Biochemist: The surface for our nanobody to cover is a patch of helices and adjoining loops on an ACB domain-containing protein from Ciliophora.

The target sequence is MTIEEKFNKALNFIKEPPKGHPPVELTNQQKLTFYALFQQAKQGQCKGSQPSRLKIIERAKYDAWKALGNLSKEDSMNKYITELTKIAPNWDLPQPKL

The starting binder is EVQLLESGGGLVQPGGSLRLSCAASGFTITDEFLSWVRQAPGKGPEWVSAIYTGNGQFDYADSVKGRFTISRDNSKNTLYLQMNSLRAEDTAVYYCAKYGIFEDGGPDYRGQGTLVTVSS

Folding the sequences together gives this model.
């Protein structure tokens, strides 16, 4: 399985966990980390200016992405997978049948 | 069960002060996007102040800057709004609200609100 294929599997797991998996509850810090790594993997380095103070959620998203600096797209994919594995160690395994 | 309970509203004269509390239960406030929103009679909701408790960043609407202060006490799981130099136009029902990052709509949860009346 290529890194890109495994990364896409990880994206799909977070978006729509398989039936029978426990819900993946993420803290906001974890949500920001996954958002930032996804953006870096897809688009590379964060561009543009920091959003205004009145958009505190958008500002938090921008700051998380900007903090990744020039992390490569491939390294961003690997880190995304690593962070998911910490939270859900069995995410890449089939669910047992009942 | 996630709940937000506002308190501390009441009747106050112009120039007076009030401190609003928002007691949270069912979650901890230590990594949350929280805000104060108010709704005056016959008007739509107006965003007053927000905090991201994960990094401590906060902001205020221009209409309340310098008069209102948002804060929290993690040990009491409570958000506060200190309101000083109150004016008649601050009269509203004040709500605290909790937001999700990935949703485009309004808050995930809000309380029932507490009424603040500023009148002579």
């Amino acid at each position: 399985m290529t890194i890109e294929e495994k990364f896409n599997k990880a994206l799909n797991f977070i978006k729509e966990p398989p039936k029978g998996h426990p819900p993946v509850e993420l803290t906001n810090q974890q949500k920001l980390t996954f958002y930032a790594l996804f953006q870096q993997a897809k688009q590379g380095q964060c561009k543009g200016s920091q959003p205004s103070r009145l958009k505190i959620i958008e500002r938090a998203k921008y700051d998380a992405w900007k903090a990744l600096g020039n992390l490569s797209k491939e390294d961003s994919m690997n880190k995304y997978i690593t962070e998911l594995t910490k939270i859900a160690p069995n995410w890449d395994l089939p669910q047992p049948k009942l | 069960e996630v709940q937000l309970l506002e308190s501390g509203g009441g009747l106050v004269q112009p120039g007076g002060s009030l401190r609003l509390s928002c007691a949270a239960s069912g979650f901890t406030i230590t990594d949350e996007f929280l805000s104060w929103v108010r709704q005056a009679p016959g008007k739509g909701p107006e965003w007053v102040s927000a905090i991201y408790t994960g990094n401590g960043q906060f902001d205020y609407a221009d209409s309340v800057k310098g008069r209102f202060t948002i804060s929290r006490d993690n040990s009491k799981n409570t958000l506060y709004l200190q309101m000083n130099s109150l004016r008649a136009e601050d009269t509203a029902v004040y709500y605290c609200a909790k937001y999700g990052i990935f949703e485009d709509g309004g808050p995930d949860y809000r309380g029932q609100g507490t009424l603040v009346t500023v009148s002579s």

Structural biologist: Every structure and outcome here is a prediction, with no measurements behind it. Each candidate is compared with the parent, the best design so far.

Biochemist: Does Gln57→Trp/Gly100→Trp hurt or help binding?

Structural biologist: It hurts, in the prediction. Neither the start nor this candidate, with bulkier CDR2 and CDR3 loops, docks convincingly, so contacts can't explain why.

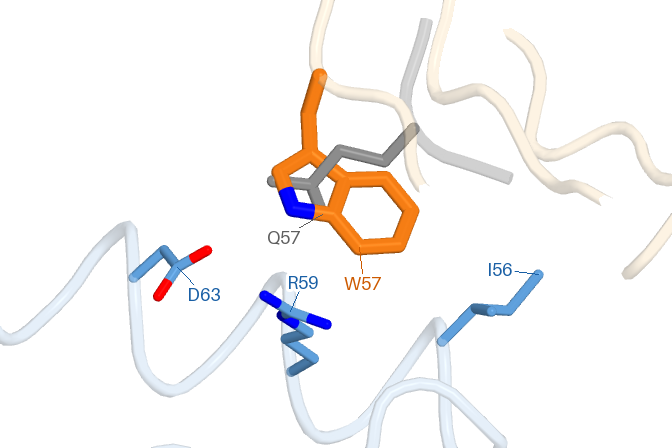
Gln57→Trp near target Ile56, Arg59 and Asp63, with the old side chain gray, the new one orange and target residues blue. In every panel, a dashed line is a polar contact in that particular model; the discussion ignores those that don't recur across predictions.

Biochemist: Consider Phe102→Asp/Gly105→Asp. Does it raise, lower or preserve binding?

Structural biologist: It raises predicted binding and becomes the parent. A credible pose appears, with binder Asp102 grazing target Lys31 and binder Asp105 making no lasting contact. Negative charge may suit this lysine- and arginine-rich surface.

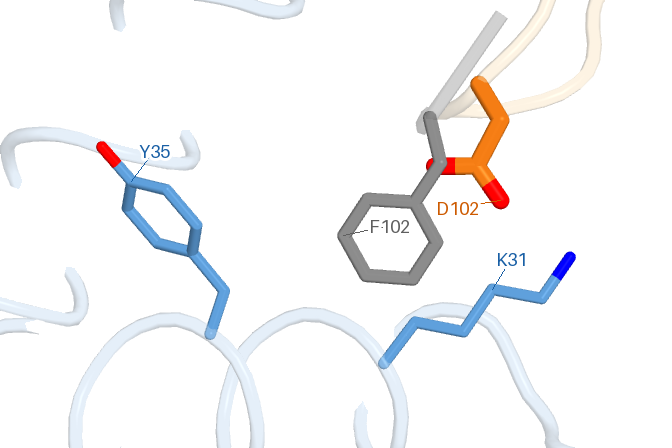
Phe102→Asp near target Lys31 and Tyr35.

Biochemist: With Tyr52→His/Asp102→Ile, would binding get stronger?

Structural biologist: No, it's expected to weaken greatly, with no reliable pose. The parent's Tyr52 rests against target Asn28, Leu32, Ile56 and Ala60. Shrinking that ring and removing the acid near target Lys31 could both matter.

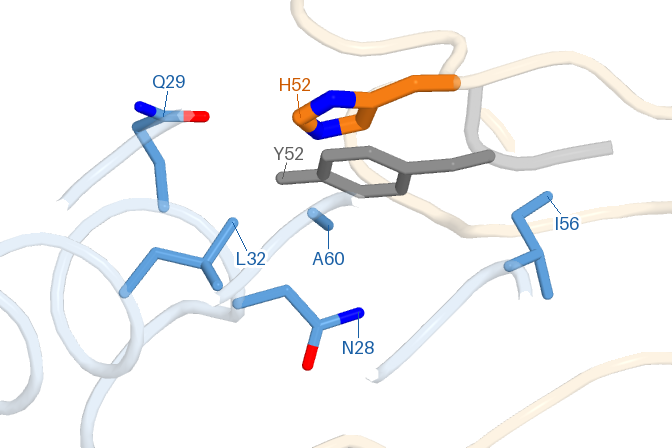
Tyr52→His near target Asn28, Leu32, Ile56 and Ala60.

Biochemist: Does Gly54→Phe/Gln57→Tyr make it bind better?

Structural biologist: Yes, computed binding goes up, and both swaps are kept. Binder position 54 trades a backbone hydrogen bond to target Gln29 for packing against Gln29 and Leu32. Binder position 57 loses its hydrogen bond to target Asp63 and just brushes Arg59. Covering the leucine may help, though the whole pose also shifts.

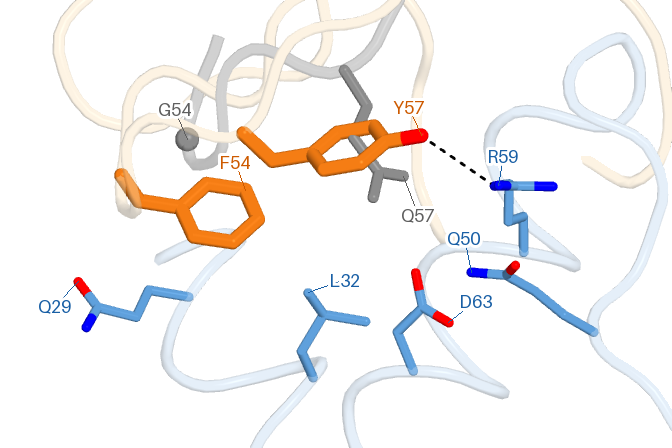
Gly54→Phe/Gln57→Tyr near target Gln29, Leu32, Arg59 and Asp63.

Biochemist: Does Tyr52→Trp/Tyr99→Asn help or hurt?

Structural biologist: It's predicted to hurt. Either ring at binder position 52 meets target Ala60, but the small, polar Asn99 keeps only target Ile57 and loses Ile56. Gains elsewhere apparently don't compensate.

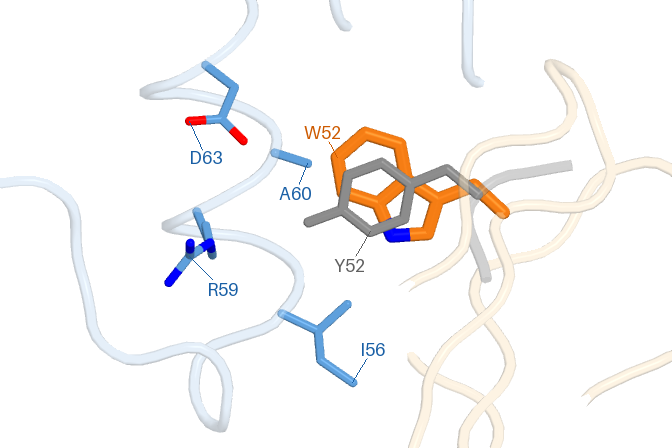
Tyr52→Trp near target Ile56, Arg59, Ala60 and Asp63.

Biochemist: Take Glu32→His/Asp102→Gln. Is binding raised, lowered or preserved?

Structural biologist: Lowered sharply in the model, and the placement becomes uncertain. In the parent, Glu32 hydrogen-bonds to target Asn28, and Asp102 now forms a salt bridge with target Lys31. Losing either acid could be responsible.

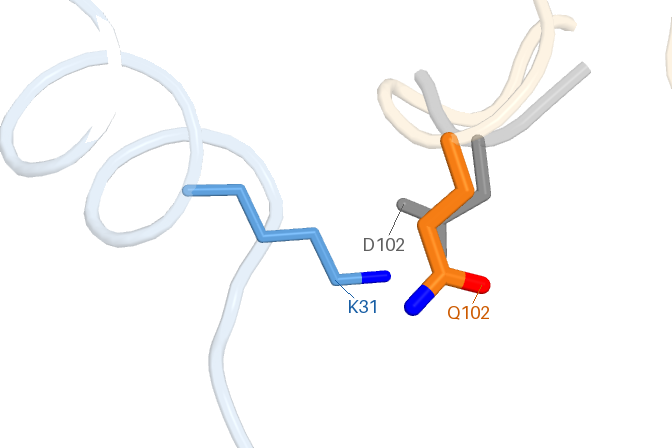
Asp102→Gln near target Lys31.

Biochemist: If the binder carried Tyr52→Arg/Ile101→Tyr, would it bind more strongly?

Structural biologist: Yes, far more strongly by prediction, making this the parent. Binder Arg52 still touches target Ala60 and adds a salt bridge to Asp63, despite the target's like-charged Arg59 nearby. Binder Tyr101 meets target Lys31, Leu32 and Lys61, as isoleucine does, perhaps filling the space better. Binder Asp59 also gains a salt bridge to target Arg59. I can't divide the credit between the swaps.

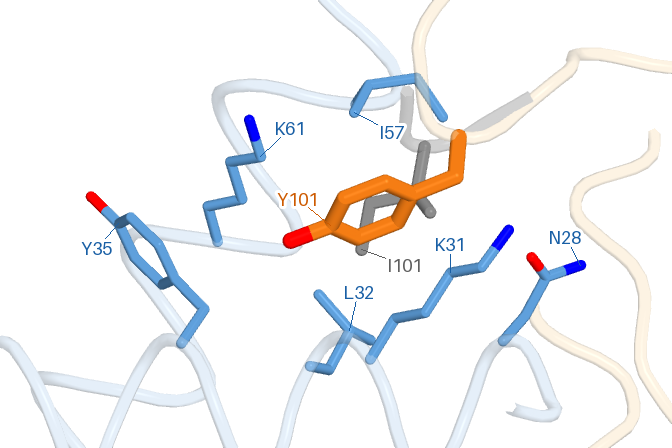
Ile101→Tyr near target Lys31, Leu32 and Lys61.

Biochemist: Is binding better with Phe54→Ile/Tyr101→Glu?

Structural biologist: No, modelled binding is much worse, without a trustworthy pose. Both parent rings lie against target Leu32, and a smaller branched chain and an acid probably cover it poorly.

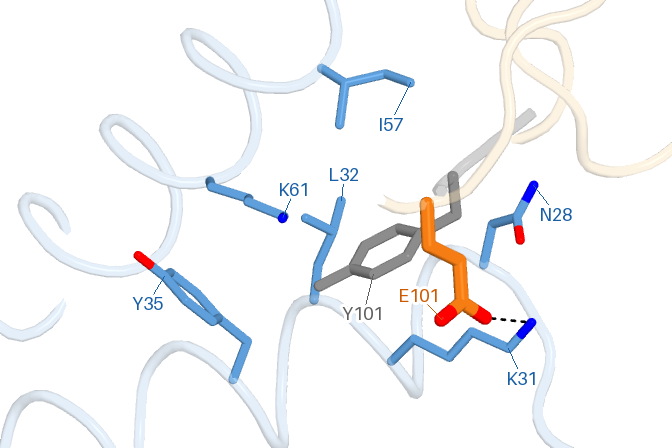
Tyr101→Glu near target Lys31, Leu32 and Lys61.

Biochemist: Tell me whether Arg52→Tyr/Gly100→Asp hurts or helps.

Structural biologist: It hurts predicted binding. Binder Tyr52 keeps target Ala60 but loses the salt bridge to Asp63, a plausible cause. Binder position 100 only skims target Ile57 either way.

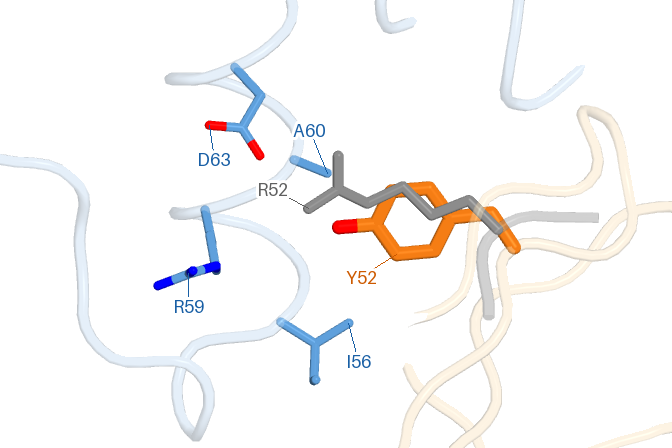
Arg52→Tyr near target Arg59, Ala60 and Asp63.

Biochemist: Does Phe54→Asn/Tyr101→Asp raise, lower or preserve binding?

Structural biologist: It lowers computed binding steeply, leaving no dependable pose. Short polar groups replace both rings. An acid might seem suited to target Lys31 and Lys61, but lysines also have long hydrocarbon stems, and packing against those may matter more here.

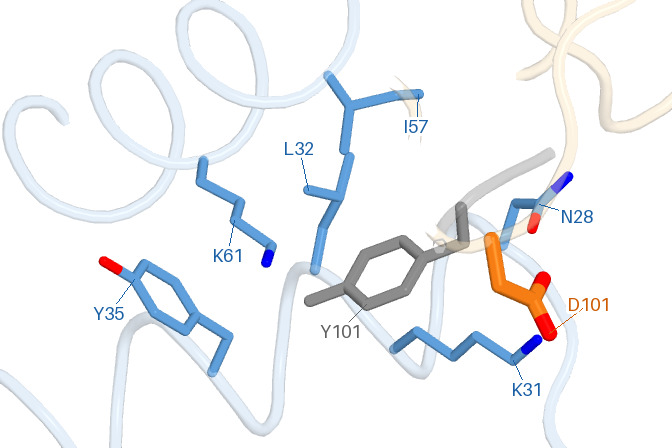
Tyr101→Asp laid onto the parent's pose, near target Lys31, Leu32 and Lys61.

Biochemist: Would Phe33→Trp/Tyr57→Glu strengthen binding?

Structural biologist: No, the prediction is much weaker. Binder Trp33 touches the same target residues as phenylalanine: Asn28, Leu32, Ile56, Ile57 and Ala60. Yet binder Tyr101 loses target Leu32, possibly through crowding. Binder Glu57 also finds no stable partner, whereas the parent's tyrosine hydrogen-bonds to target Arg59.

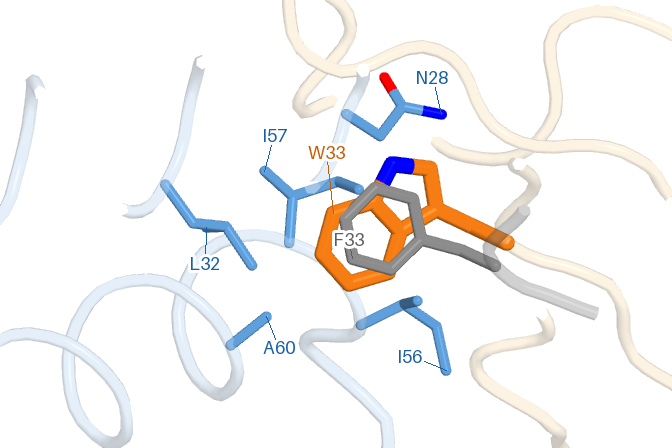
Phe33→Trp near target Leu32, Ile56, Ile57 and Ala60.

Biochemist: Does Arg52→Tyr/Tyr101→Val improve binding?

Structural biologist: No, it's predicted to bind far worse. Salt bridges to target Asp63 and Arg59 disappear. Binder Val101 touches target Asn28 and Lys31 and makes a backbone hydrogen bond to Lys61, but no longer reaches Leu32. Valine may be too short, though its effect isn't isolated.

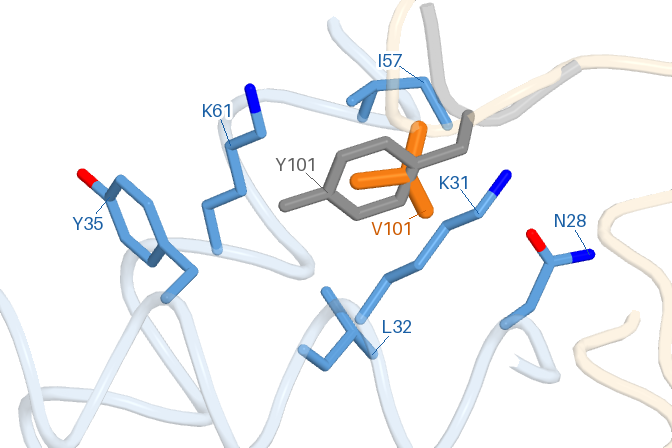
Tyr101→Val near target Asn28, Lys31, Leu32 and Lys61.

Biochemist: Is Phe33→Gln/Gly100→Phe a help or a hindrance?

Structural biologist: A large hindrance in the model, with no clear docking. Polar glutamine replaces the binder ring covering target Leu32, Ile56 and Ile57, probably sacrificing hydrophobic packing. The new phenylalanine may also fit poorly where glycine sits.

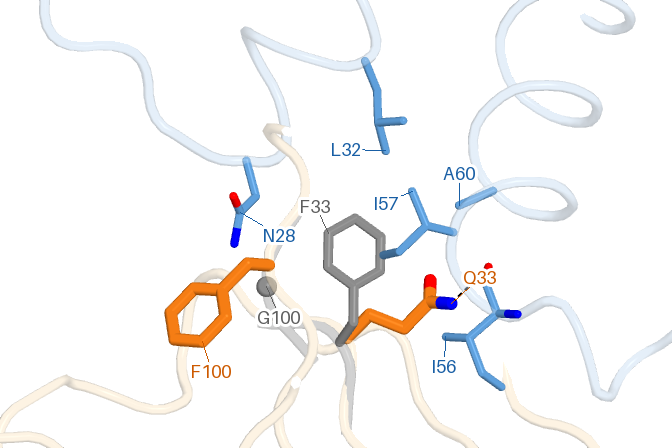
Phe33→Gln/Gly100→Phe near target Leu32, Ile56 and Ile57.

Biochemist: Consider Glu103→Arg/Asp105→Asn. Does binding rise, fall or hold?

Structural biologist: Predicted binding roughly holds, and the parent stays. Binder position 103 still only brushes target Ile57, and binder position 105 has no consistent partner, which may be why the charge changes are tolerated.

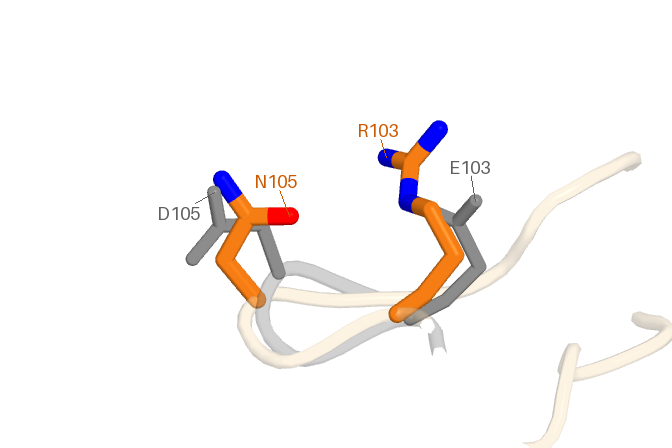
Glu103→Arg/Asp105→Asn, with no target residue close enough to draw.

Biochemist: Would Asp31→Gly/Tyr101→Lys give stronger binding?

Structural biologist: No, it's expected to be far weaker, and the pose is unresolved. The parent's Asp31 hydrogen-bonds to the backbone of target Asn28 and Gln29, using a side chain glycine lacks. Binder Lys101 would also bring positive charge beside target Lys31 and Lys61.

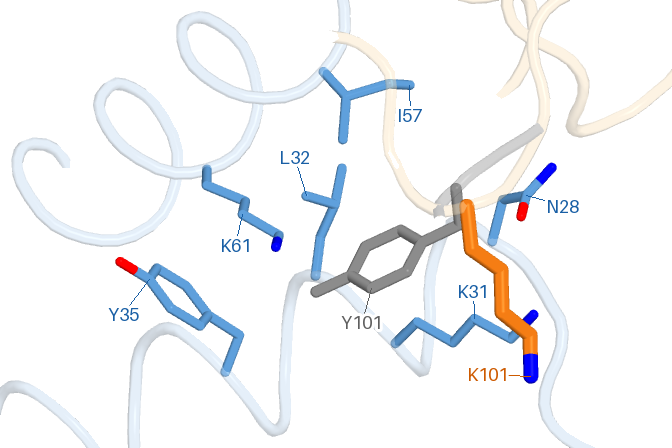
Tyr101→Lys laid onto the parent's pose, near target Lys31, Leu32 and Lys61.

Biochemist: Does Asp31→His/Glu103→Ile bind better?

Structural biologist: No, it's modelled as binding worse. Binder His31 keeps its own backbone's hydrogen bond to target Asn28, but loses aspartate's packing and bonds to the target backbone. That seems the likelier cause, since binder position 103 stays peripheral.

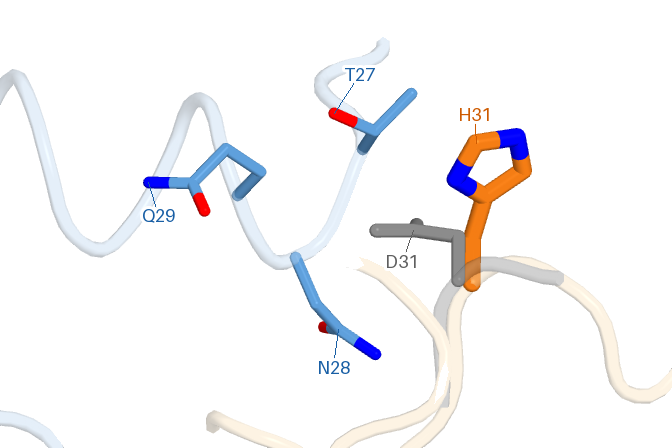
Asp31→His near target Thr27, Asn28 and Gln29.

Biochemist: Does Glu103→Gly/Asp105→Asn hurt or help?

Structural biologist: Neither appreciably, by prediction, so the parent remains. Binder Gly103 loses a faint touch on target Ile57, while binder Asn105 grazes target Leu54, Lys55 and Glu58. Such glancing contacts seem to count for little.

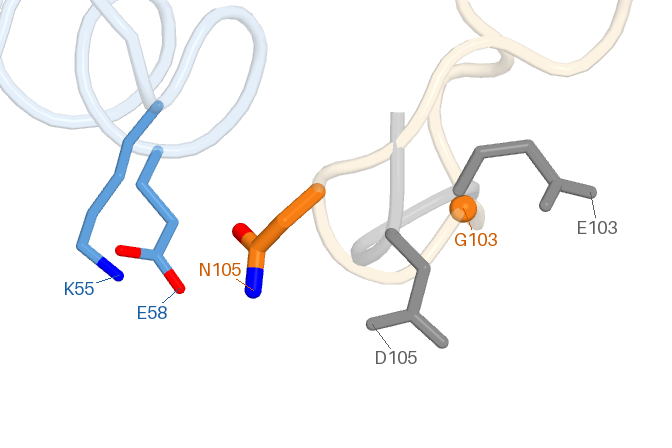
Glu103→Gly/Asp105→Asn near target Lys55 and Glu58.

Biochemist: Take Asp31→Thr/Asp59→Tyr. Does it raise, lower or preserve binding?

Structural biologist: It lowers predicted binding greatly, and no convincing pose emerges. The parent's Asp59 forms salt bridges with target Arg53 and Arg59, which tyrosine cannot do. Threonine may also fail to reproduce binder Asp31's hydrogen bonds.

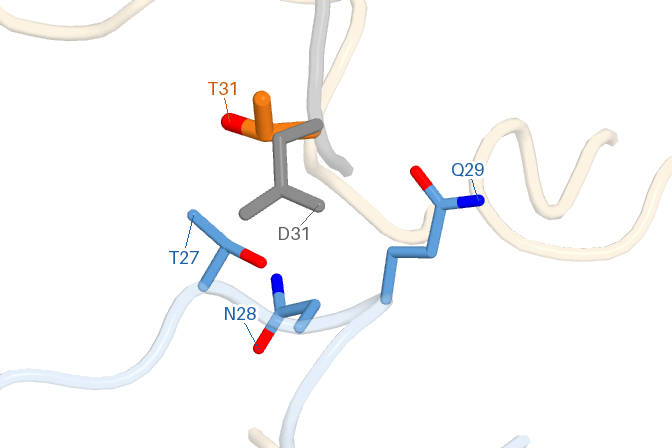
Asp31→Thr laid onto the parent's pose, near target Thr27, Asn28 and Gln29.

Biochemist: Which design comes out best overall?

Structural biologist: The one carrying Tyr52→Arg/Gly54→Phe/Gln57→Tyr/Ile101→Tyr/Phe102→Asp/Gly105→Asp. It's predicted to bind far better than the start, with a confidently modelled interface.

Its sequence is EVQLLESGGGLVQPGGSLRLSCAASGFTITDEFLSWVRQAPGKGPEWVSAIRTFNGYFDYADSVKGRFTISRDNSKNTLYLQMNSLRAEDTAVYYCAKYGYDEDDGPDYRGQGTLVTVSS

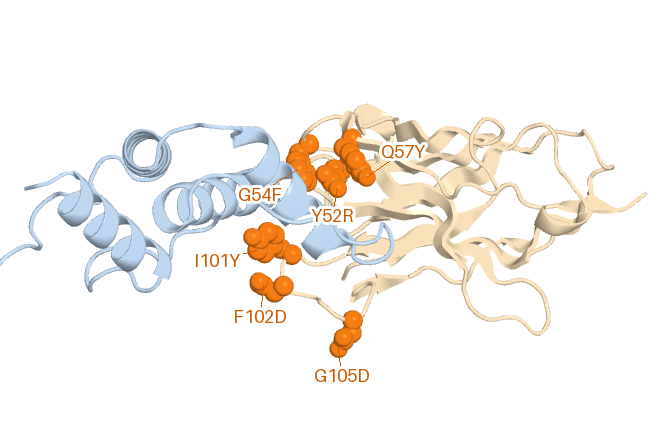
The final complex, target pale blue and binder pale orange, with side chains that differ from the start as orange spheres.

Biochemist: So what does this target want from a binder?

Structural biologist: The predictions favor aromatic rings over its hydrophobic patch: binder Phe33, Phe54 and Tyr101 around target Leu32, and binder Tyr99 on target Ile56. Around these, they favor matched polar partners: binder Asp31 for the backbone of target Asn28 and Gln29, binder Arg52 for target Asp63, binder Tyr57 for target Arg59, and binder Asp59 for target Arg53 and Arg59.

On the binder, an acid at 102 looks worth keeping, while 103 and 105 tolerate the replacements tried. The predictions discourage small or charged substitutes for the rings, a side chain at Gly100, and broken salt bridges. Because the swaps come in pairs, each single-position preference remains an inference.